User: The target is small ribosomal subunit protein uS15 from Candidatus Magasanikbacteria, possibly just one domain of it, and the binder is a nanobody. What site are we looking at?

Target sequence: MLDKDLKAKIIAKYKKHENDTGSSEVQIAILSEEIKQLTEHLKIHKKDNSSRRGLVRKVNERRHLLAFLRHEDQKSYLDLVTKLKLRRSAAELKKEKEDALLEEQANAEVEITEQAP

Starting nanobody: QVQLQESGGGLVQAGGSLRLSCAASGTISRHYAMGWYRQAPGKERELVAGIYSNGSTNYADSVKGRFTISRDNAKNTVYLQMNSLKPEDTAVYYCAVGRSGYIDDPSEVKYWGQGTQVTVSS

Modelled complex:
């Protein structure tokens, strides 16, 4: 659980407008700090399985929110990932490359290269 | 296409209570916010309350402490409990769905309900 002062600083840094306490961007930023703190906690308290389950839940929630934000506002997603220095998985990078290729092909009148299934 | 169905409006005496409900049909992401706007005669539509996907809420100052917003994600339904009603609360109340954190901007609302009349007599 984040300290109240730290949570307020994160909200102030990532809010999208004056009264934003609940945008996907803010939620992702808060989760990222919580994940960081739980990760550090578990380095010391290696057998704390309750905190380990909590960490897994937060990582999964952040992943779902990132996917949602990417679909709703790709520019905001890319800016946020860069600002938070999030490492994207090879699968995520492959998916982004495939999506970019499909968009390029849809916009161009060029011969389509087929892939064998 | 999401359709929003409001219910629970009506005529009530000052000091009374009403509970508005809004059920969303169709597929709606759990990461959207839901909320309530109202429009009194001769006035602009204003946010009354919003509930974000993380559970945080945003209330207009004029209703804070009297109104409570809640949601049931399993039913895709948002509720507005309105207590200590005043004649100034008389308006058409609209359900709204939009991106979390942006529901307080009506231009960012993706789906509007048809509206339900709330009339508070003195």
């Amino acid at each position: 659980m984040l300290d109240k002062d730290l949570k307020a600083k994160i909200i102030a840094k990532y809010k999208k407008h004056e009264n934003d306490t609940g945008s996907s961007e803010v939620q992702i930023a808060i989760l990222s700090e919580e994940i960081k703190q739980l990760t550090e906690h578990l380095k010391i308290h290696k057998k704390d399985n309750s905190s380990r389950r909590g960490l897994v839940r937060k990582v999964n929630e952040r992943r779902h929110l990132l996917a949602f934000l990417r679909h709703e506002d790709q520019k905001s997603y890319l800016d946020l990932v860069t600002k938070l220095k999030l490492r994207r998985s090879a699968a995520e990078l492959k998916k982004e490359k495939e999506d970019a290729l499909l968009e390029e092909q849809a916009n161009a009148e060029v011969e389509i290269t087929e892939q064998a299934p | 296409q999401v359709q929003l169905q409001e219910s629970g409006g009506g005529l009530v005496q000052a000091g009374g209570s009403l509970r508005l409900s809004c059920a969303a049909s169709g597929t709606i992401s759990r990461h959207y916010a839901m909320g309530w706007y109202r429009q009194a005669p001769g006035k602009e539509r204003e946010l009354v309350a919003g509930i974000y996907s993380n559970g945080s809420t945003n209330y207009a100052d004029s209703v804070k402490g009297r109104f409570t917003i809640s949601r049931d994600n399993a039913k895709n339904t948002v509720y507005l409990q309105m207590n200590s009603l005043k004649p100034e609360d008389t308006a058409v109340y609209y359900c709204a769905v939009g991106r979390s954190g942006y529901i307080d901007d009506p231009s960012e609302v993706k789906y509007w309900g048809q509206g339900t009349q709330v009339t508070v007599s003195s």

Expert: The site combines a loop, Lys16 to Ser23, with helical residues from Ser24 to Gln27 and His64 to Glu72, plus neighboring Asp73. Every structure and binding outcome here is computed, not measured. Numbering runs sequentially along each chain, without an antibody scheme. Each step is compared with the reference, the best design so far.

User: The starting nanobody has no reliable pose, so its contacts are unknown. Is it true that R99Y, in CDR3, would leave binding unaffected?

Expert: No, predicted binding drops. The replacement trades a positive charge for an aromatic ring, but the pose stays uncertain, so contacts cannot explain the loss.

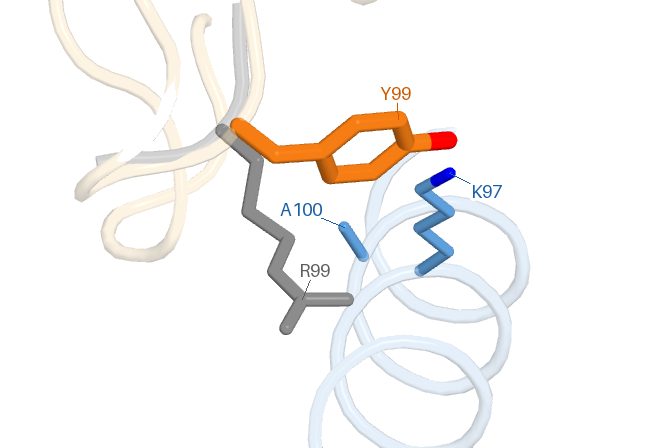
R99Y near target Lys97 and Ala100, with the old side chain gray, the new one orange and target residues blue. Dashes in these pictures mark polar contacts in a single prediction; a bond that most other predictions lack is treated as absent in the text.

User: Would N54F, in CDR2, bind better or worse than the reference?

Expert: Worse, by prediction. A small polar amide becomes a bulky hydrophobic ring, and no dependable pose emerges. Asn54 stays.

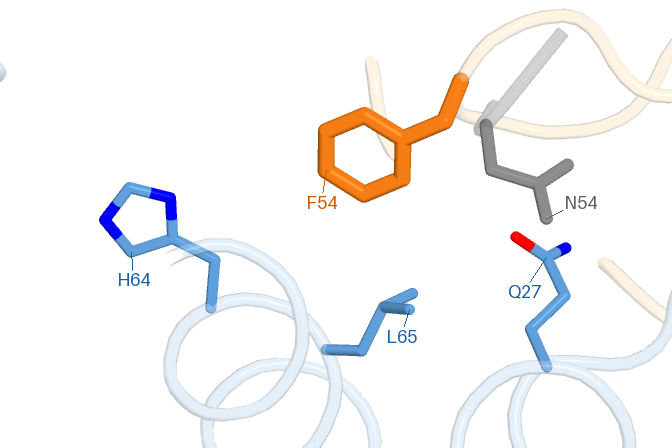
N54F with target Gln27, His64 and Leu65.

User: Evaluate the effect of R30E, in CDR1, on affinity.

Expert: There is no discernible effect on predicted affinity. Reversing this charge leaves the nanobody's placement unresolved, and the replacement is not kept.

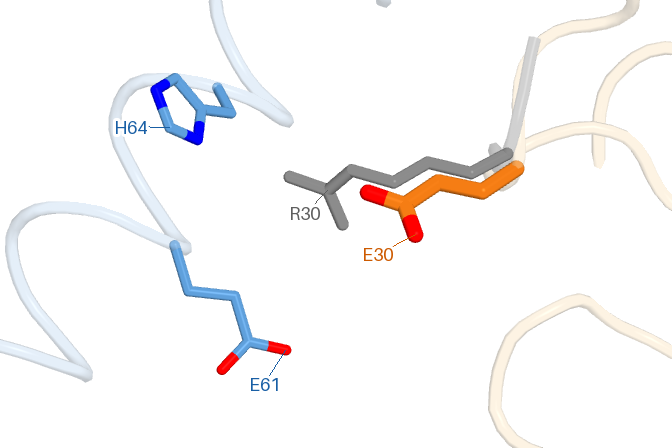
R30E with target Glu61 and His64.

User: Good or bad for binding: S53P in CDR2 together with D104Y in CDR3?

Expert: Bad, according to the prediction. Proline restricts the backbone and tyrosine removes a negative charge, but neither can be singled out, and there are no trustworthy contacts to consult.

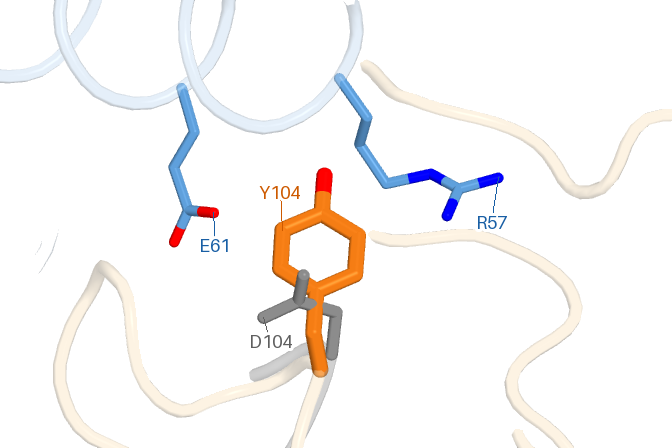
D104Y with target Arg57 and Glu61.

User: Is Y32I, in CDR1, worth synthesizing if my goal is tighter binding?

Expert: No, it is predicted to bind worse. Isoleucine cannot hydrogen-bond through its side chain as tyrosine can, though without a settled pose that explanation is only a guess.

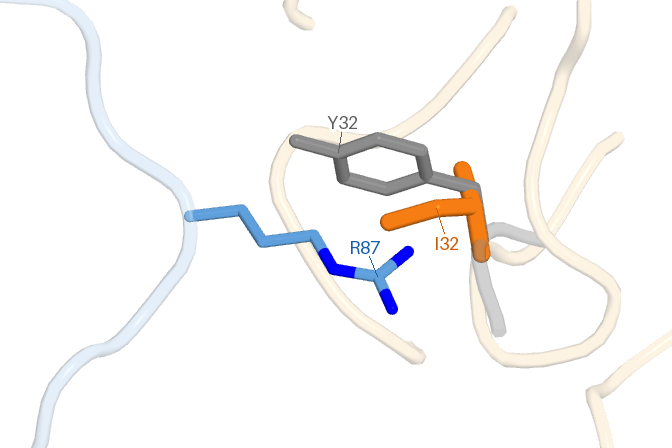
Y32I with target Arg87.

User: Would H31M in CDR1 plus R99F in CDR3 leave binding unaffected?

Expert: No, computed binding falls, and the pose remains unclear. This is another setback with an aromatic at position 99, although Met31 could also be responsible.

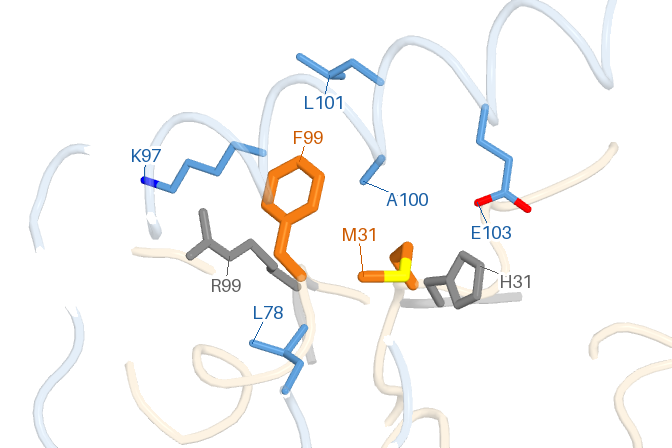
R99F and H31M with target Leu78, Lys97, Ala100, Leu101 and Glu103.

User: Does S100D with Y102F, both in CDR3, bind better or worse than the reference?

Expert: The prediction is worse. The loop gains an acid and loses hydroxyl groups, but no credible pose shows which change matters.

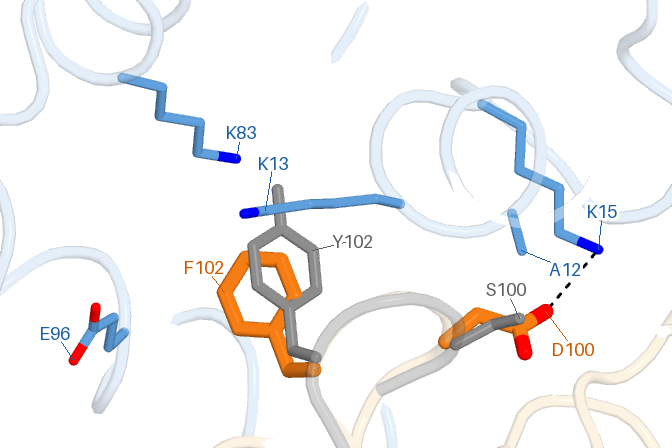
S100D and Y102F with target Ala12, Lys13, Lys15, Lys83 and Glu96.

User: What does S53E, in CDR2, do to affinity?

Expert: Predicted affinity decreases. Glutamate is longer than serine and charged, but with the placement still in doubt, the cause is unknown.

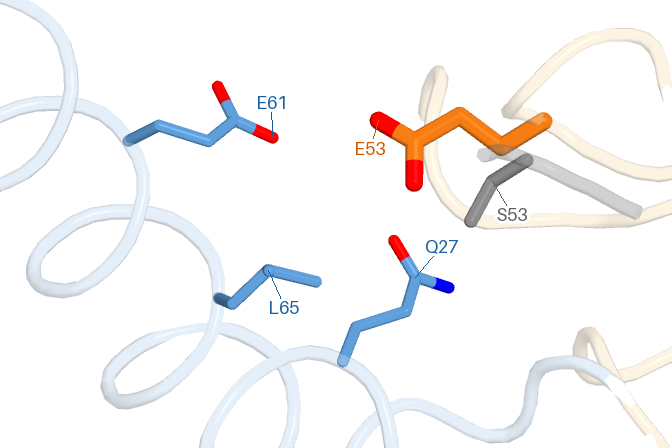
S53E with target Gln27, Glu61 and Leu65.

User: Good or bad for binding: Y102D, in CDR3?

Expert: Bad, as modelled. Swapping the ring for a short acid gives no reliable pose to interpret. The starting nanobody remains the reference.

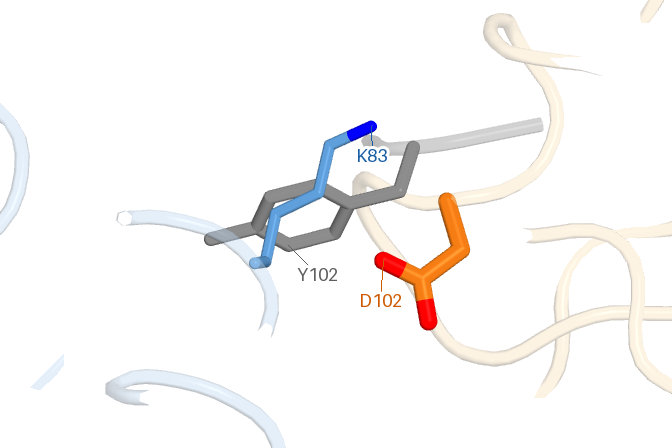
Y102D with target Lys83.

User: Is S56N in CDR2, combined with S100G in CDR3, worth synthesizing for tighter binding?

Expert: Yes, likely worth it: predicted binding is far better, and a well-defined pose appears. The binder's Asn56 rests against target Thr21 and hydrogen-bonds to it, including to its backbone. The backbone of binder Gly100 hydrogen-bonds to target Ser24 and Glu72.

Asparagine's amide plausibly suits the exposed polar groups of the target loop, while glycine may let CDR3 approach closely. This step cannot divide the credit, and both replacements enter the reference.

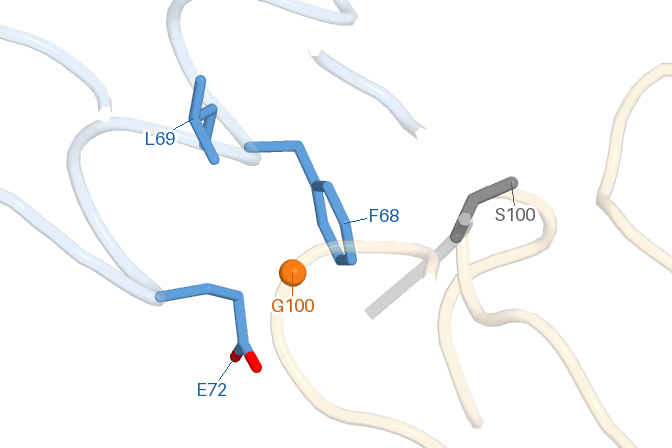
S100G with target Phe68, Leu69 and Glu72.

User: Binder Tyr102 now lies against target Lys16, His17 and Ser23. Is it true that Y102K would leave binding unaffected?

Expert: No, predicted binding rises sharply. Lys102 forms a salt bridge with target Asp73, and other contacts rearrange. Binder Tyr52 gains a hydrogen bond to target His17. Binder Arg99 gives up its bond to the target's Glu72 backbone, instead pairing with Glu25 and touching Phe68, and Gly100 loses its bonds to Ser24 and Glu72.

A flexible positive side chain probably suits this acidic neighborhood, which would also fit the earlier result for aspartate here. Y102K is carried forward.

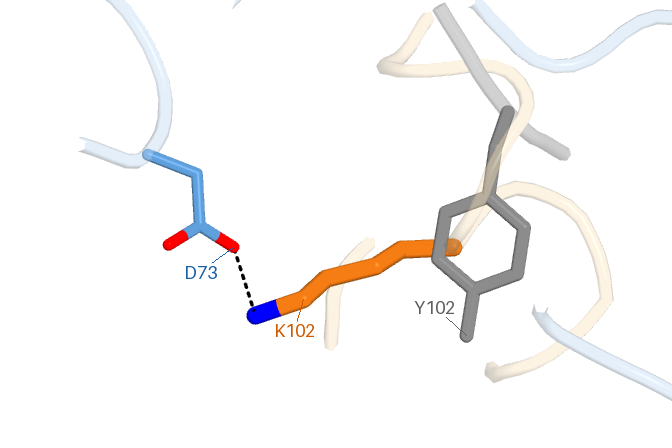
Y102K with target Asp73.

User: The backbone of binder Gly100 now hydrogen-bonds to target His17. Would G100A bind better or worse than the reference?

Expert: Far worse, by prediction, and the pose becomes unreliable. Alanine adds only a methyl group, which suggests that space is tight or that the loop needs a backbone shape that glycine adopts most easily.

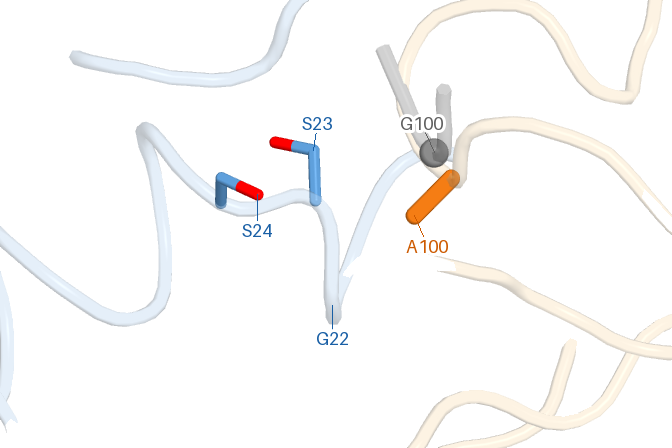
G100A with target Gly22, Ser23 and Ser24.

User: Binder Tyr32 touches target Phe68 and Glu72, and hydrogen-bonds to the latter. Evaluate the effect of Y32N on affinity.

Expert: Predicted affinity increases. Asn32 keeps the Phe68 contact and the Glu72 hydrogen bond with a smaller side chain. Binder Gly100 regains its backbone bonds to target Ser24 and Glu72. Binder Tyr52 trades its bond to target His17 for contact with Thr21, while binder Arg99 lets go of Glu25 and Phe68.

A compact hydrogen-bond donor may let the loops settle better, a role isoleucine could not fill. Y32N joins the reference.

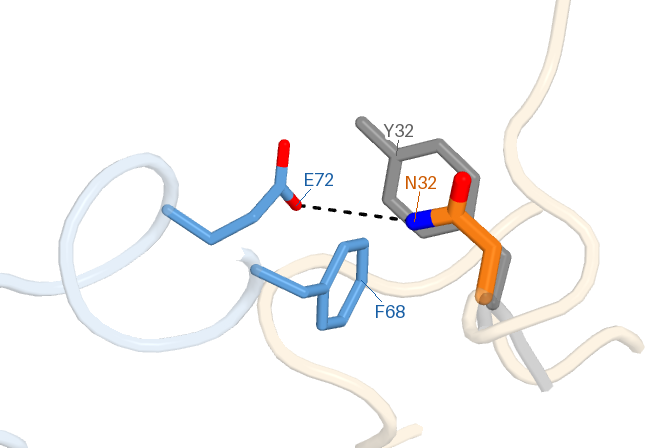
Y32N with target Phe68 and Glu72.

User: Beside those Gly100 backbone bonds, binder Gly101 just grazes target Gly22, Ser23, Ser24 and Phe68. Good or bad for binding: G100F with G101H?

Expert: Very bad, in the prediction, with no dependable pose left. Rings replacing both glycines probably crowd the target or distort the turn. Since alanine at position 100 is already costly, this says little about His101 alone.

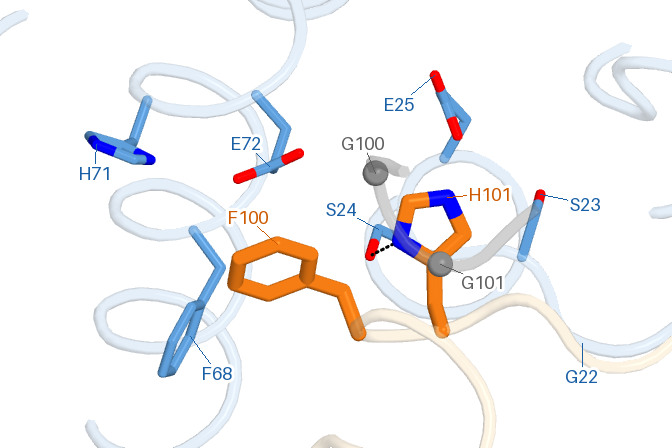
G100F and G101H with target Gly22, Ser23, Ser24, Glu25, Phe68, His71 and Glu72.

User: Binder Glu108, in CDR3, leans on target His17 and hydrogen-bonds to it. Is E108Q worth synthesizing together with G101P, at that lightly touching glycine?

Expert: No, the pair is expected to bind far worse, and its placement is uncertain. Proline may force an unsuitable turn, or neutral glutamine may be a poorer partner for His17. The effects cannot be separated.

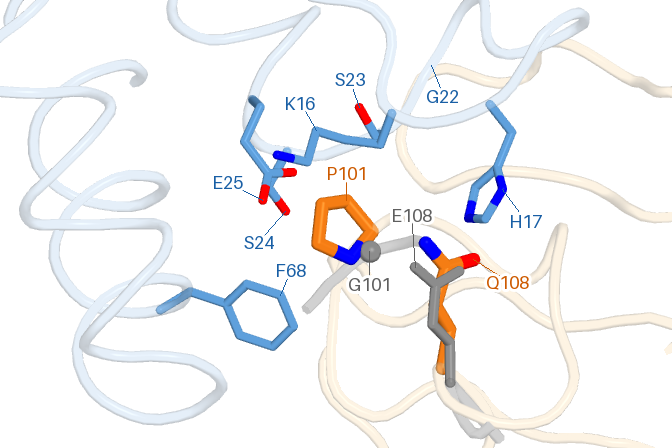
G101P and E108Q with target Lys16, His17, Gly22, Ser23, Ser24, Glu25 and Phe68.

User: Binder His31 sits against target Leu65 and Phe68. In this reference, binder Lys102 contacts target Lys16, Ser23 and Glu25, and its salt bridge is with Glu25. Would H31F plus K102R leave binding unaffected?

Expert: No, computed binding drops steeply and the pose is no longer trustworthy. Keeping a ring and a positive charge is apparently not enough. Phenylalanine lacks histidine's polar nitrogens, and arginine has a broader tip than lysine; either could spoil the fit.

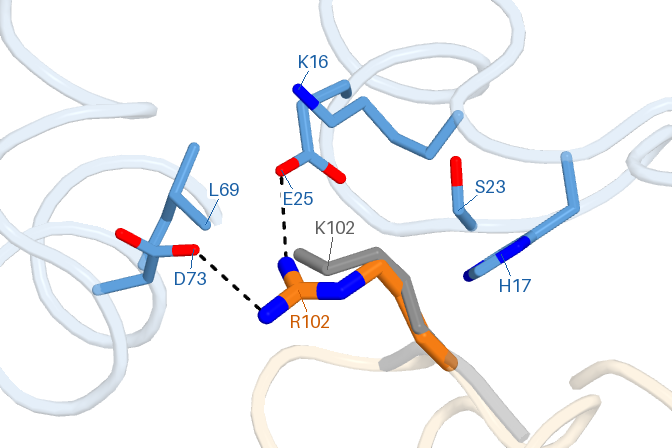
K102R with target Lys16, His17, Ser23, Glu25, Leu69 and Asp73.

User: With binder Gly100 bonded through its backbone to target Ser24 and Glu72, would G100N bind better or worse than the reference?

Expert: Far worse, as predicted. Asn100 keeps those bonds, presses against Glu72 and adds a hydrogen bond to target Asp73, while binder Asn58 reaches target Asn19. However, binder Asn32 loses its hydrogen bond to Glu72, and binder Arg99 and Lys102 lose their packing against Glu72 and Glu25, respectively.

As with alanine, adding a side chain seems to disturb the loop's fit, and the new contacts do not compensate.

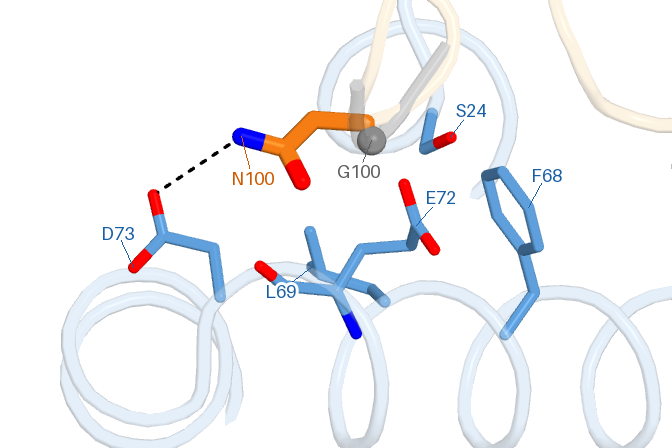
G100N with target Ser24, Phe68, Leu69, Glu72 and Asp73.

User: Binder Asp105, in CDR3, only brushes target His17. How does D105R affect affinity?

Expert: Predicted affinity is about the same. Arg105 makes fuller contact with His17, but tolerance of either charge suggests a peripheral position. Asp105 stays.

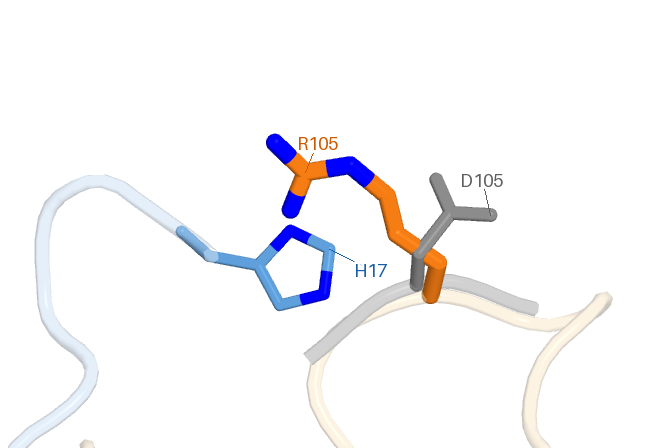
D105R with target His17.

User: Which design comes out best overall?

Expert: The one carrying Y32N, S56N, S100G and Y102K. It is predicted to bind far better than the start, with a confidently modelled interface.

Final sequence: QVQLQESGGGLVQAGGSLRLSCAASGTISRHNAMGWYRQAPGKERELVAGIYSNGNTNYADSVKGRFTISRDNAKNTVYLQMNSLKPEDTAVYYCAVGRGGKIDDPSEVKYWGQGTQVTVSS

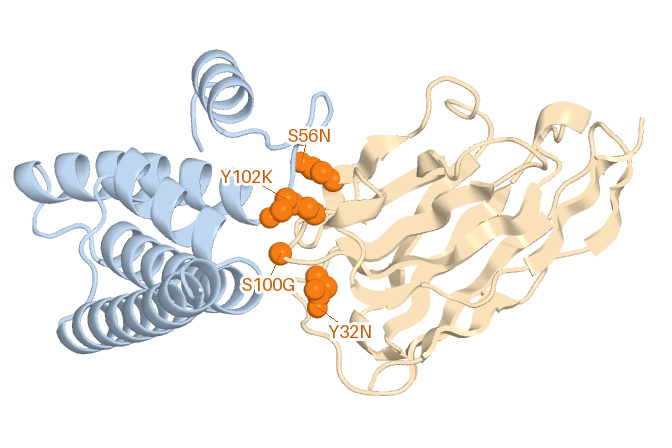
The whole final complex, with the target pale blue, the binder pale orange and side chains that differ from the start as orange spheres.

User: What does this target want from a binder?

Expert: The predictions favor a compact CDR3 turn with positive charges nearby. Binder Gly100 offers its backbone to target Ser24 and Glu72, Lys102 pairs with Glu25, and Lys110 pairs with Glu72, which Arg99 also touches. Binder Glu108 hydrogen-bonds to target His17. Binder Asp104 touches His17 too, though it lies near the like charge of target Asp20.

In the other loops, they favor mostly small polar side chains. Binder Ser29, His31 and Asn32 cover target Phe68, with Asn32 also bonding to Glu72. Binder Asn54 and Asn56 hydrogen-bond to target Thr21, Tyr52 lies against Thr21 and Gly22, and Ser53 bonds to Gln27. Many of these roles rest on the modelled pose alone.

Above all, the predictions argue against any side chain at position 100. Replacing Gly101, His31 or Glu108, or putting arginine at 102, looks risky, though those changes appear only in pairs. Aromatics at 54 or 99, acids at 53 or 102, and isoleucine at 32 are also disfavored, on weaker evidence from designs without a reliable pose.